# Shaping a nanobody against a DUF1871 protein

A phenylalanine sits in a loop of our target, a DUF1871 domain-containing protein from Planococcaceae, where two loops of a 124-residue nanobody meet it. Every structure here is computed, and every effect comes from comparing predicted interfaces rather than from measurement.

Target sequence: MGINEMNLRAGKVMEEWDPFSIGGDKYSEQITGVLAQLQLLNDPSSLAKNIQSIYQIAYGVWIPLEKCVAVSYKLLALKFEAKSII

Starting nanobody: QVQLQESGGGLVQAGGSLKLSCTASGLTLSRSGTGWFRQIARKKREFVASIIGRPGITNYLDSVKGRFIISRDDAKNTLYLQMNSLKPEDTAVYYCAAQAGAGGLTDEEEYDYWGQGTQVTVSS

Computed backbone of the complex, before any changes:
Amino acid sequence: MGINEMNLRAGKVMEEWDPFSIGGDKYSEQITGVLAQLQLLNDPSSLAKNIQSIYQIAYGVWIPLEKCVAVSYKLLALKFEAKSII
Amino acid sequence: QVQLQESGGGLVQAGGSLKLSCTASGLTLSRSGTGWFRQIARKKREFVASIIGRPGITNYLDSVKGRFIISRDDAKNTLYLQMNSLKPEDTAVYYCAAQAGAGGLTDEEEYDYWGQGTQVTVSS
């Protein structure tokens, strides 16, 4: 799986996550930030804390960290799948 | 200790209006997911409207969209539901609810704090 396909699939994961049940199209700016962090981070805990912060900055609320960790594992699985293909 | 207190319910003719209030203590509503649910007799509690964060993103049950308006006064830490064009099927006990940690707004299981409820009765 190439880097462009990984980004498309990761974006879809984040749209489907929809943590507030308001529709995935409401988060496009936050999703862009999450995908940028996914490029830089390989640790689920670090990625989860960044996701929590991105949504807190945008919405002023705190998503429980365990929900952020759960989605971080899904994103890293896609990233590691992409790295395995040369 | 978090407390939510509803007021403003009562008896109203079909086509009329009511405004519900929910005052919160021990929790800052602007930093929470908050909303209104209603329980029609012998049915499960159903989602009515929600507002989350600042400046406040709103969501509504389809059958109340365009008739009900959720709003929040951050200085008074008070949630409102303006109910217009009321119908007999809107008759229910209305509950104010708030989340401790932000989550899905339409799911009653995501709400940790609940008011006592206020009766709204719409006569035909």

Numbering runs sequentially along each chain, not by an antibody scheme. The site includes target loop residues P19 to I22 and G60 to P64, with helical Y59 and K67. From the binder's CDR2, I52 rests against target F20 and V61, and R54 makes a backbone hydrogen bond with Y59. From CDR3, A102, G104 and L105 pair with the target's backbone, and E110 forms a salt bridge with K67.

Each step applies swaps to the binder of the current lead, our best design so far.

## Step 1: R31→H/S32→I/G104→L

In CDR1, R31 grazes target G60 and V61, and S32 grazes V61. G104 makes a backbone hydrogen bond with target P19. Do the predictions argue for avoiding these swaps?

Result: Yes, predicted binding drops sharply. No reliable pose emerges, so we have no new contacts to inspect and cannot yet single out a swap.

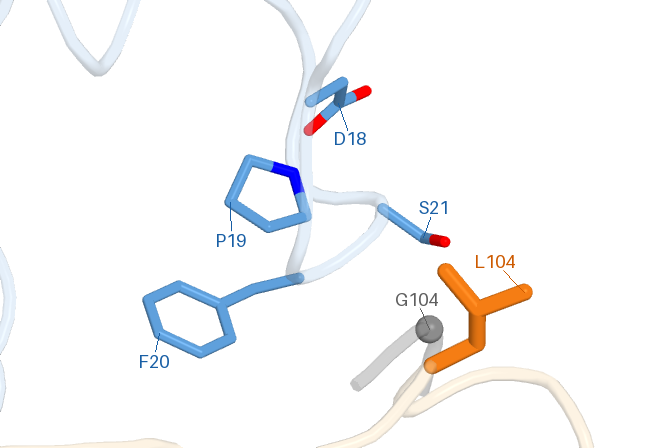
G104→L beside target P19, F20 and S21, with the old side chain gray, the new one orange and target residues blue. Each close-up shows one of several predicted models, with close polar atoms joined by dashes; a bond that most other predictions lack is treated as absent in the text.

## Step 2: I52→Y/G53→W/G101→L

I52 lies against target F20 and V61. G53 brushes target Y59 and V61, and G101 brushes W62 and P64. In which direction does predicted binding move?

Result: Steeply downward, again without a credible pose. All three swaps add bulk close to the target, so crowding is plausible.

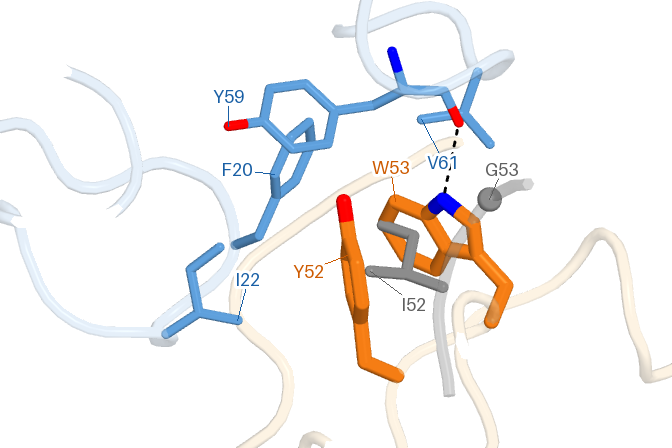
I52→Y/G53→W near target F20, I22, Y59 and V61.

## Step 3: R31→W/I57→F/L105→M

R31 is peripheral, while CDR2's I57 leans on target I22 and Y59. L105 holds target F20 through both packing and a backbone hydrogen bond. Does this combination strengthen predicted binding?

Result: No, it gets weaker. W31 only skims V61 and W62, F57 keeps Y59 but loses I22, and M105 keeps the hydrogen bond but no longer packs against F20. Branched aliphatic side chains may fit these nonpolar surfaces better.

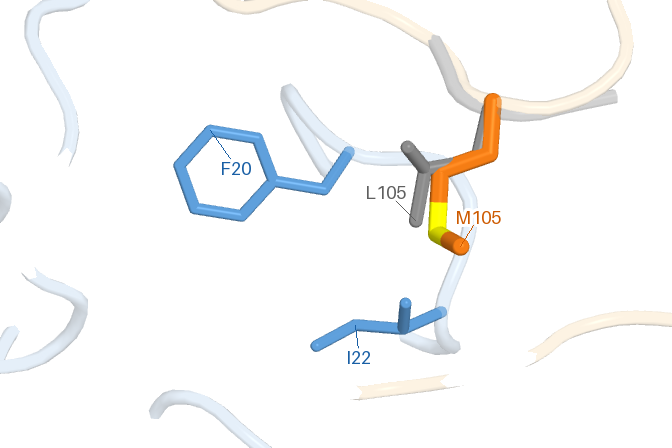
L105→M beside target F20 and I22.

## Step 4: I57→F/G101→F/L105→Y

Aromatic rings replace I57, on target I22 and Y59; G101, near W62 and P64; and L105, on F20. If built, would this variant be expected to beat the current lead?

Result: Probably not; it falls far short and has no dependable pose. Rings offer more surface to bury, but these may lack the room.

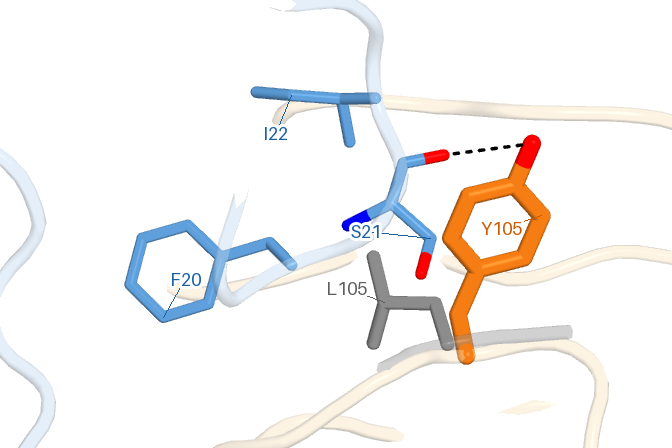
L105→Y beside target F20, S21 and I22.

## Step 5: R31→T/T34→V/E109→D

R31 just reaches target G60 and V61, while T34 in CDR1 and E109 in CDR3 have no consistent target partner. Is this variant predicted to bind more tightly?

Result: No, modelled binding is essentially unchanged, and the current lead stays. T31 makes the same glancing contacts, and V34 and D109 remain unengaged. The arginine's charge appears dispensable.

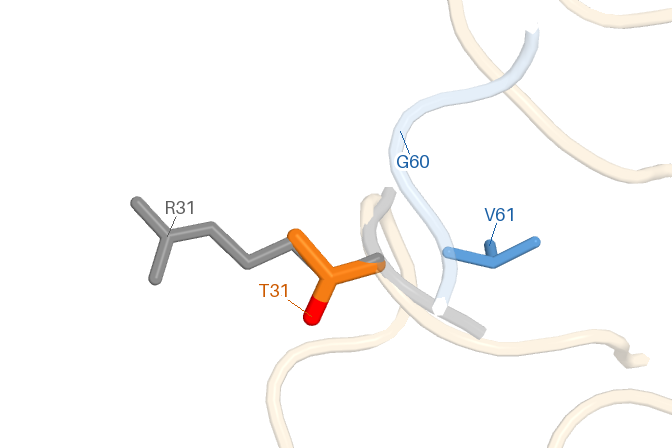
R31→T near target G60 and V61.

## Step 6: S30→G/S32→R/G101→M

All three original contacts are light: S30 with target G60, S32 with V61, and G101 with W62 and P64. Should we avoid this set, going by the model?

Result: Yes, predicted binding drops. G30 and R32 stay marginal. M101 gains packing against W62 and P64, but binder R54 loses its backbone hydrogen bond with target Y59. The added side chain may shift the nanobody, gaining one contact at another's expense.

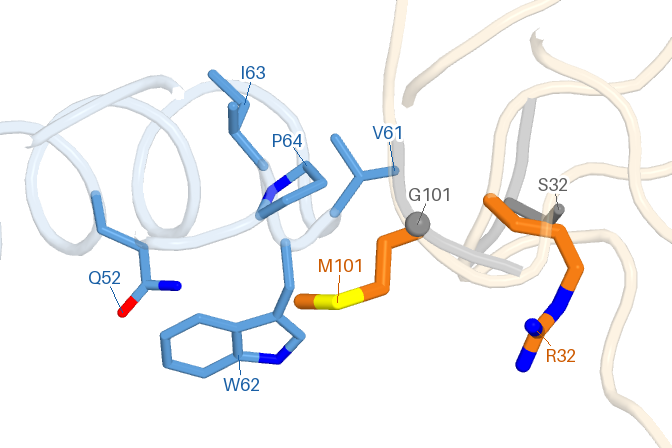
G101→M/S32→R near target V61, W62, I63 and P64.

## Step 7: I57→V/A102→P/G104→F

I57 contacts target I22 and Y59. A102 nestles among target F20, V61 and I63 and bonds to W62's backbone, while G104 bonds to P19's. Which way does predicted binding go?

Result: Far downward, with no trustworthy pose. Proline lacks an amide hydrogen and restricts the backbone, which could spoil the pairing with W62. The ring at 104 is another suspect.

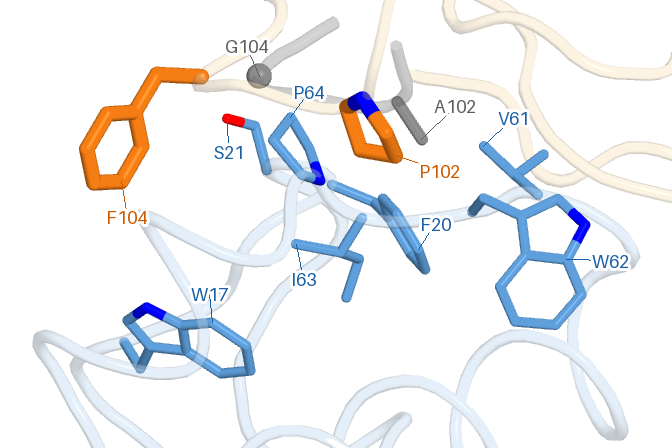
A102→P/G104→F near target F20, S21, V61, W62 and I63.

## Step 8: I52→L

I52 sits against target F20 and V61. Leucine is the same size but branches one carbon farther out. Does this swap strengthen predicted binding?

Result: Yes, and the variant becomes the current lead. L52 keeps both partners and adds target Y59. Moving the branch probably lets it fill this hydrophobic patch more fully without extra bulk.

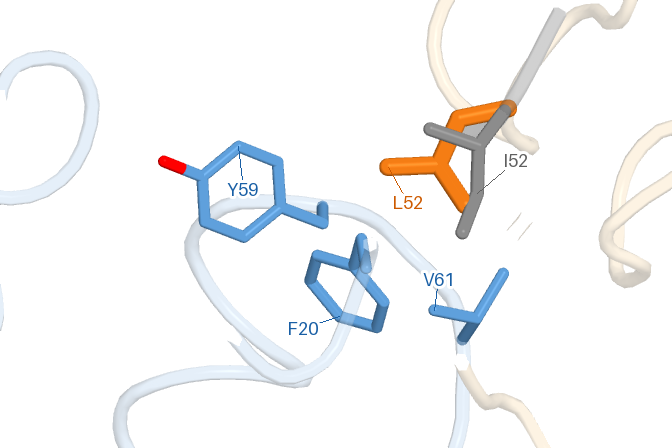
I52→L among target F20, Y59 and V61.

## Step 9: I57→V

In the current lead, I57 packs only against target Y59. Valine is one carbon smaller. Were it built, would we expect this variant to come out ahead?

Result: Probably not; they are about even, so I57 stays. V57 contacts both I22 and Y59, yet predicted binding does not improve. Either branched side chain seems adequate.

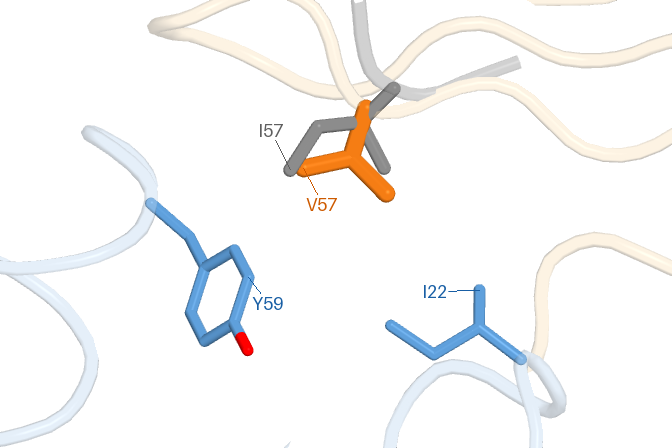
I57→V beside target I22 and Y59.

## Step 10: G101→R

G101 only skirts target W62 and P64. With arginine here, does the nanobody bind more tightly in the model?

Result: No, predicted binding is weaker. R101 packs against P64 and forms a salt bridge with target E66. Next door, however, binder A102 loses its hydrogen bond with W62 and its packing with F20 and I63. Glycine probably lets the loop settle close to the target, which seems worth more than the new charge pair.

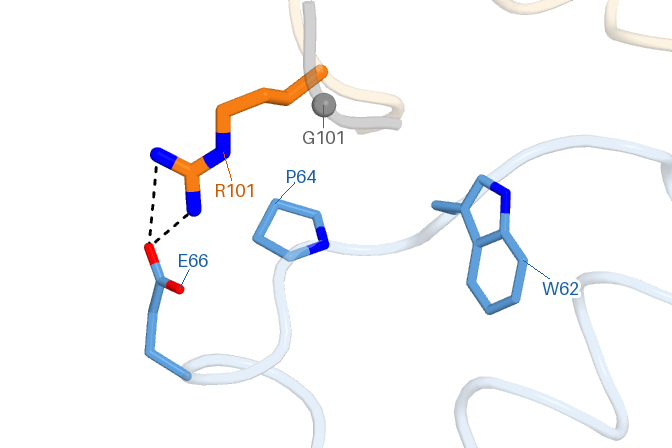
G101→R near target W62, P64 and E66.

## Step 11: L52→F/G101→P/G103→D

L52 contacts target F20, Y59 and V61. G101 lightly touches W62 and P64, and G103 lightly touches P19, F20 and K67. Is this a combination the model tells us to avoid?

Result: Yes, predicted binding falls heavily, and no convincing pose remains. The ring may overfill L52's patch, or replacing two glycines may distort CDR3. We cannot separate these possibilities.

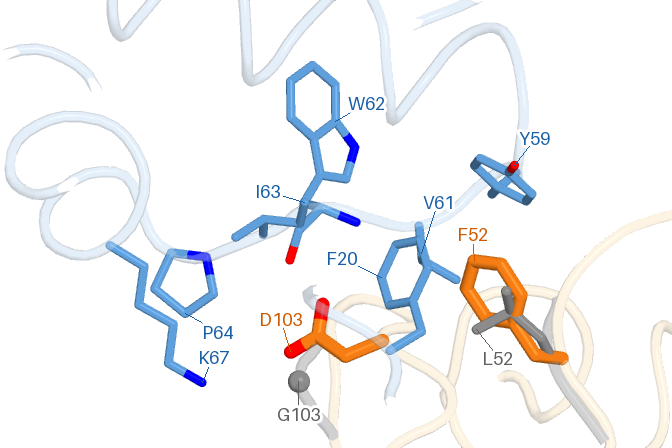
L52→F/G103→D, laid onto the earlier design's pose, near target F20, Y59, V61 and K67.

## Step 12: G104→L

G104 meets target P19 through a backbone hydrogen bond. Now the leucine swap comes alone. What is the direction of any predicted change?

Result: Sharply downward, with no reliable pose. This swap is sufficient to disrupt the modelled complex and could account for step 1. A bulky nonpolar group probably cannot fit so close to the target's loop.

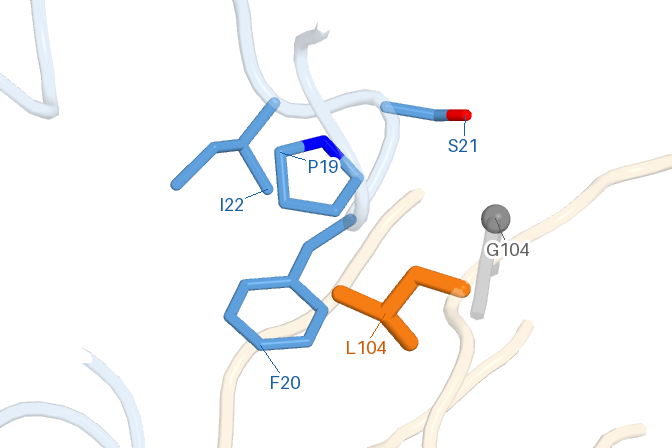
G104→L beside target P19, F20, S21 and I22.

## Step 13: S32→R/I57→V/G104→S

S32 brushes target V61, I57 rests on Y59, and G104 bonds to P19's backbone. Do these swaps strengthen computed binding?

Result: Yes, and all three enter the current lead. R32 and V57 keep their predecessors' contacts. S104 preserves the bond with P19 and adds a hydrogen bond to target S21. A small hydroxyl-bearing side chain plausibly suits a spot where leucine does not, although no variant isolates its contribution.

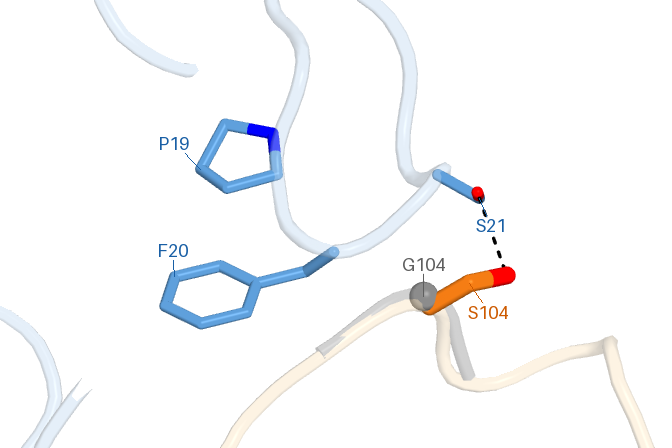
G104→S beside target P19, F20 and S21.

## Step 14: R31→T/T34→V/N59→L

R31 grazes target G60 and V61, and T34 has no steady partner. Binder N59, in CDR2, originally bonded to target S21's backbone but now only brushes S21 and I22. If built, should this variant outdo the current lead, according to the model?

Result: Most likely, yes, and all three swaps carry forward. L59 makes the same light contacts, and T31 and V34 add none, so contacts do not explain the gain. The first two swaps were part of the neutral step 5, which hints at L59, but the background differs.

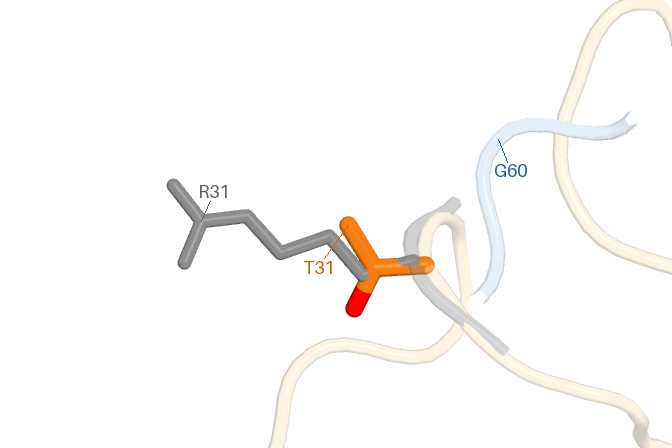
R31→T near target G60.

## Step 15: L59→N/G101→V/S104→D

Binder L59 skims target S21 and I22, G101 skims W62 and P64, and S104 bonds to P19 and S21. Is the variant predicted to hold the target more tightly?

Result: No, modelled binding is much weaker. N59 regains its bond to S21's backbone, D104 keeps both hydrogen bonds, and V101 packs against P64. Yet binder A102 loses the same contacts with F20, W62 and I63 as in step 10. That repetition implicates position 101, though the other swaps may contribute.

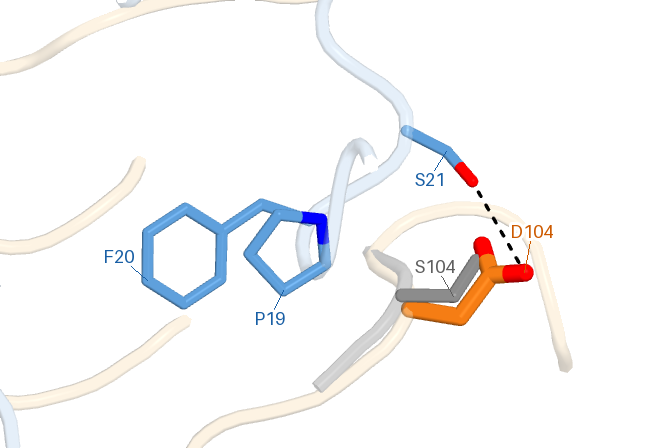
S104→D beside target P19, F20 and S21.

## Step 16: T31→Q

T31 lies in light contact with target G60 and V61. On the predictions, should glutamine be avoided here?

Result: Not necessarily; it is neutral, and T31 stays. Q31 makes the same faint contacts, suggesting that this edge position accepts polar side chains of different lengths.

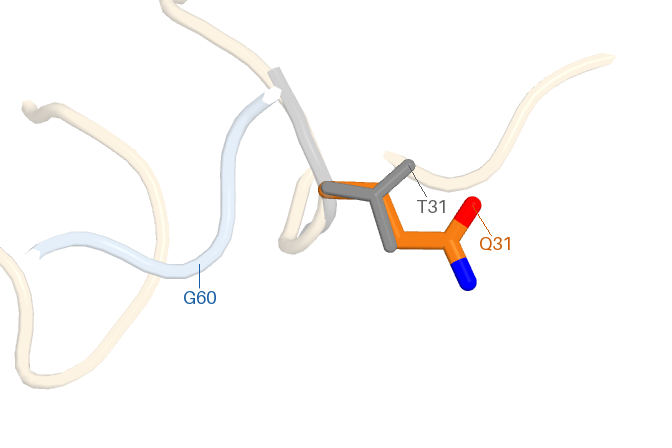
T31→Q near target G60.

## Step 17: L59→N/A102→S/D107→R

Binder L59 brushes target S21 and I22, and CDR3's D107 has no steady partner. A102 packs among target F20, V61 and I63 and bonds to W62. Does predicted binding move up or down?

Result: Down, by a large margin. N59 only grazes S21, and R107 stays unengaged. S102 keeps V61 and the backbone bond but loses F20 and I63. A hydroxyl may suit this nonpolar niche poorly, although the reversal at 59 and the charge change at 107 could also matter.

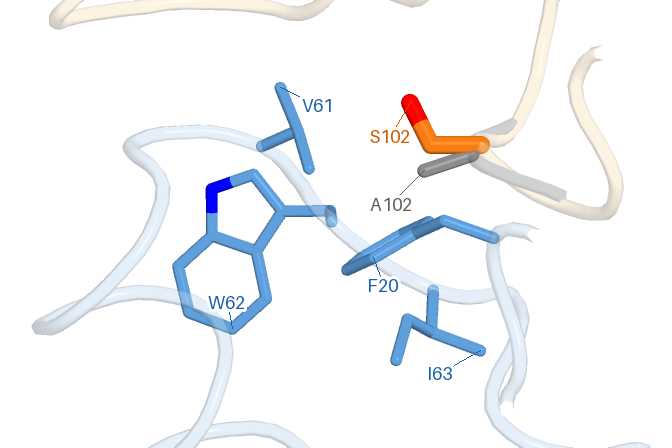
A102→S among target F20, V61, W62 and I63.

## Step 18: A102→M

A102 offers just a methyl group to target F20, V61 and I63, beside its backbone bond with W62. Does the longer, still nonpolar methionine strengthen predicted binding?

Result: No, it weakens greatly, and no credible pose is found. The niche probably has room for little more than a methyl group.

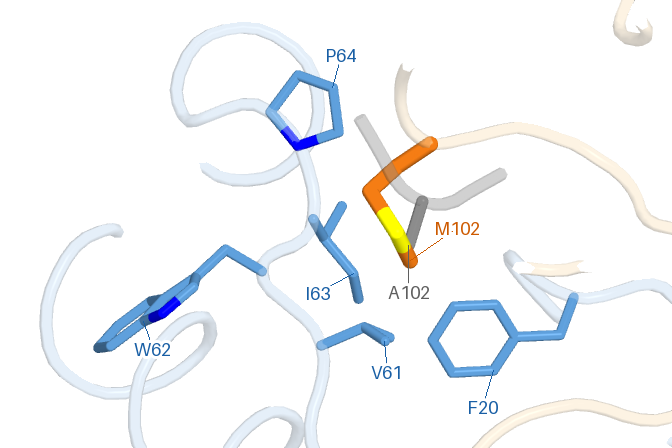
A102→M among target F20, V61, W62, I63 and P64.

## What this target wants

The best design comes from step 14 and carries R31→T/S32→R/T34→V/I52→L/I57→V/N59→L/G104→S. Its modelled interface is confident, and its predicted binding is far better than the starting nanobody's.

Final nanobody: QVQLQESGGGLVQAGGSLKLSCTASGLTLSTRGVGWFRQIARKKREFVASILGRPGVTLYLDSVKGRFIISRDDAKNTLYLQMNSLKPEDTAVYYCAAQAGAGSLTDEEEYDYWGQGTQVTVSS

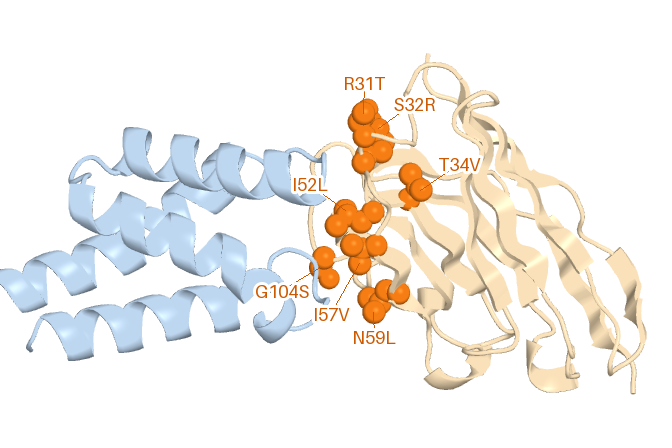
The whole final complex, with the target pale blue, the binder pale orange and side chains that differ from the start as orange spheres.

The predictions favor modest aliphatic side chains around target F20. Binder L52 covers F20, Y59 and V61, A102 fits among F20, V61 and I63, and L105 rests on F20. Valine or isoleucine at 57 serves target Y59 and I22.

They also favor preserving the backbone pairings of binder R54 with target Y59, A102 with W62, S104 with P19 and L105 with F20. Serine at 104 adds a bond to S21, and E110's salt bridge with K67 persists, though it is never varied. Position 31 tolerates several polar residues, while the case for leucine at binder 59 is only suggestive.

What the predictions disfavor most clearly is added bulk in CDR3: arginine at 101, methionine at 102 and leucine at 104 each hurt alone. Every variant that replaces G101 fares worse, as does every one with an aromatic ring at 52, 57 or 105, although those rings always come with other swaps. On this target, the model favors keeping CDR3 small and closely seated over reaching for extra contacts.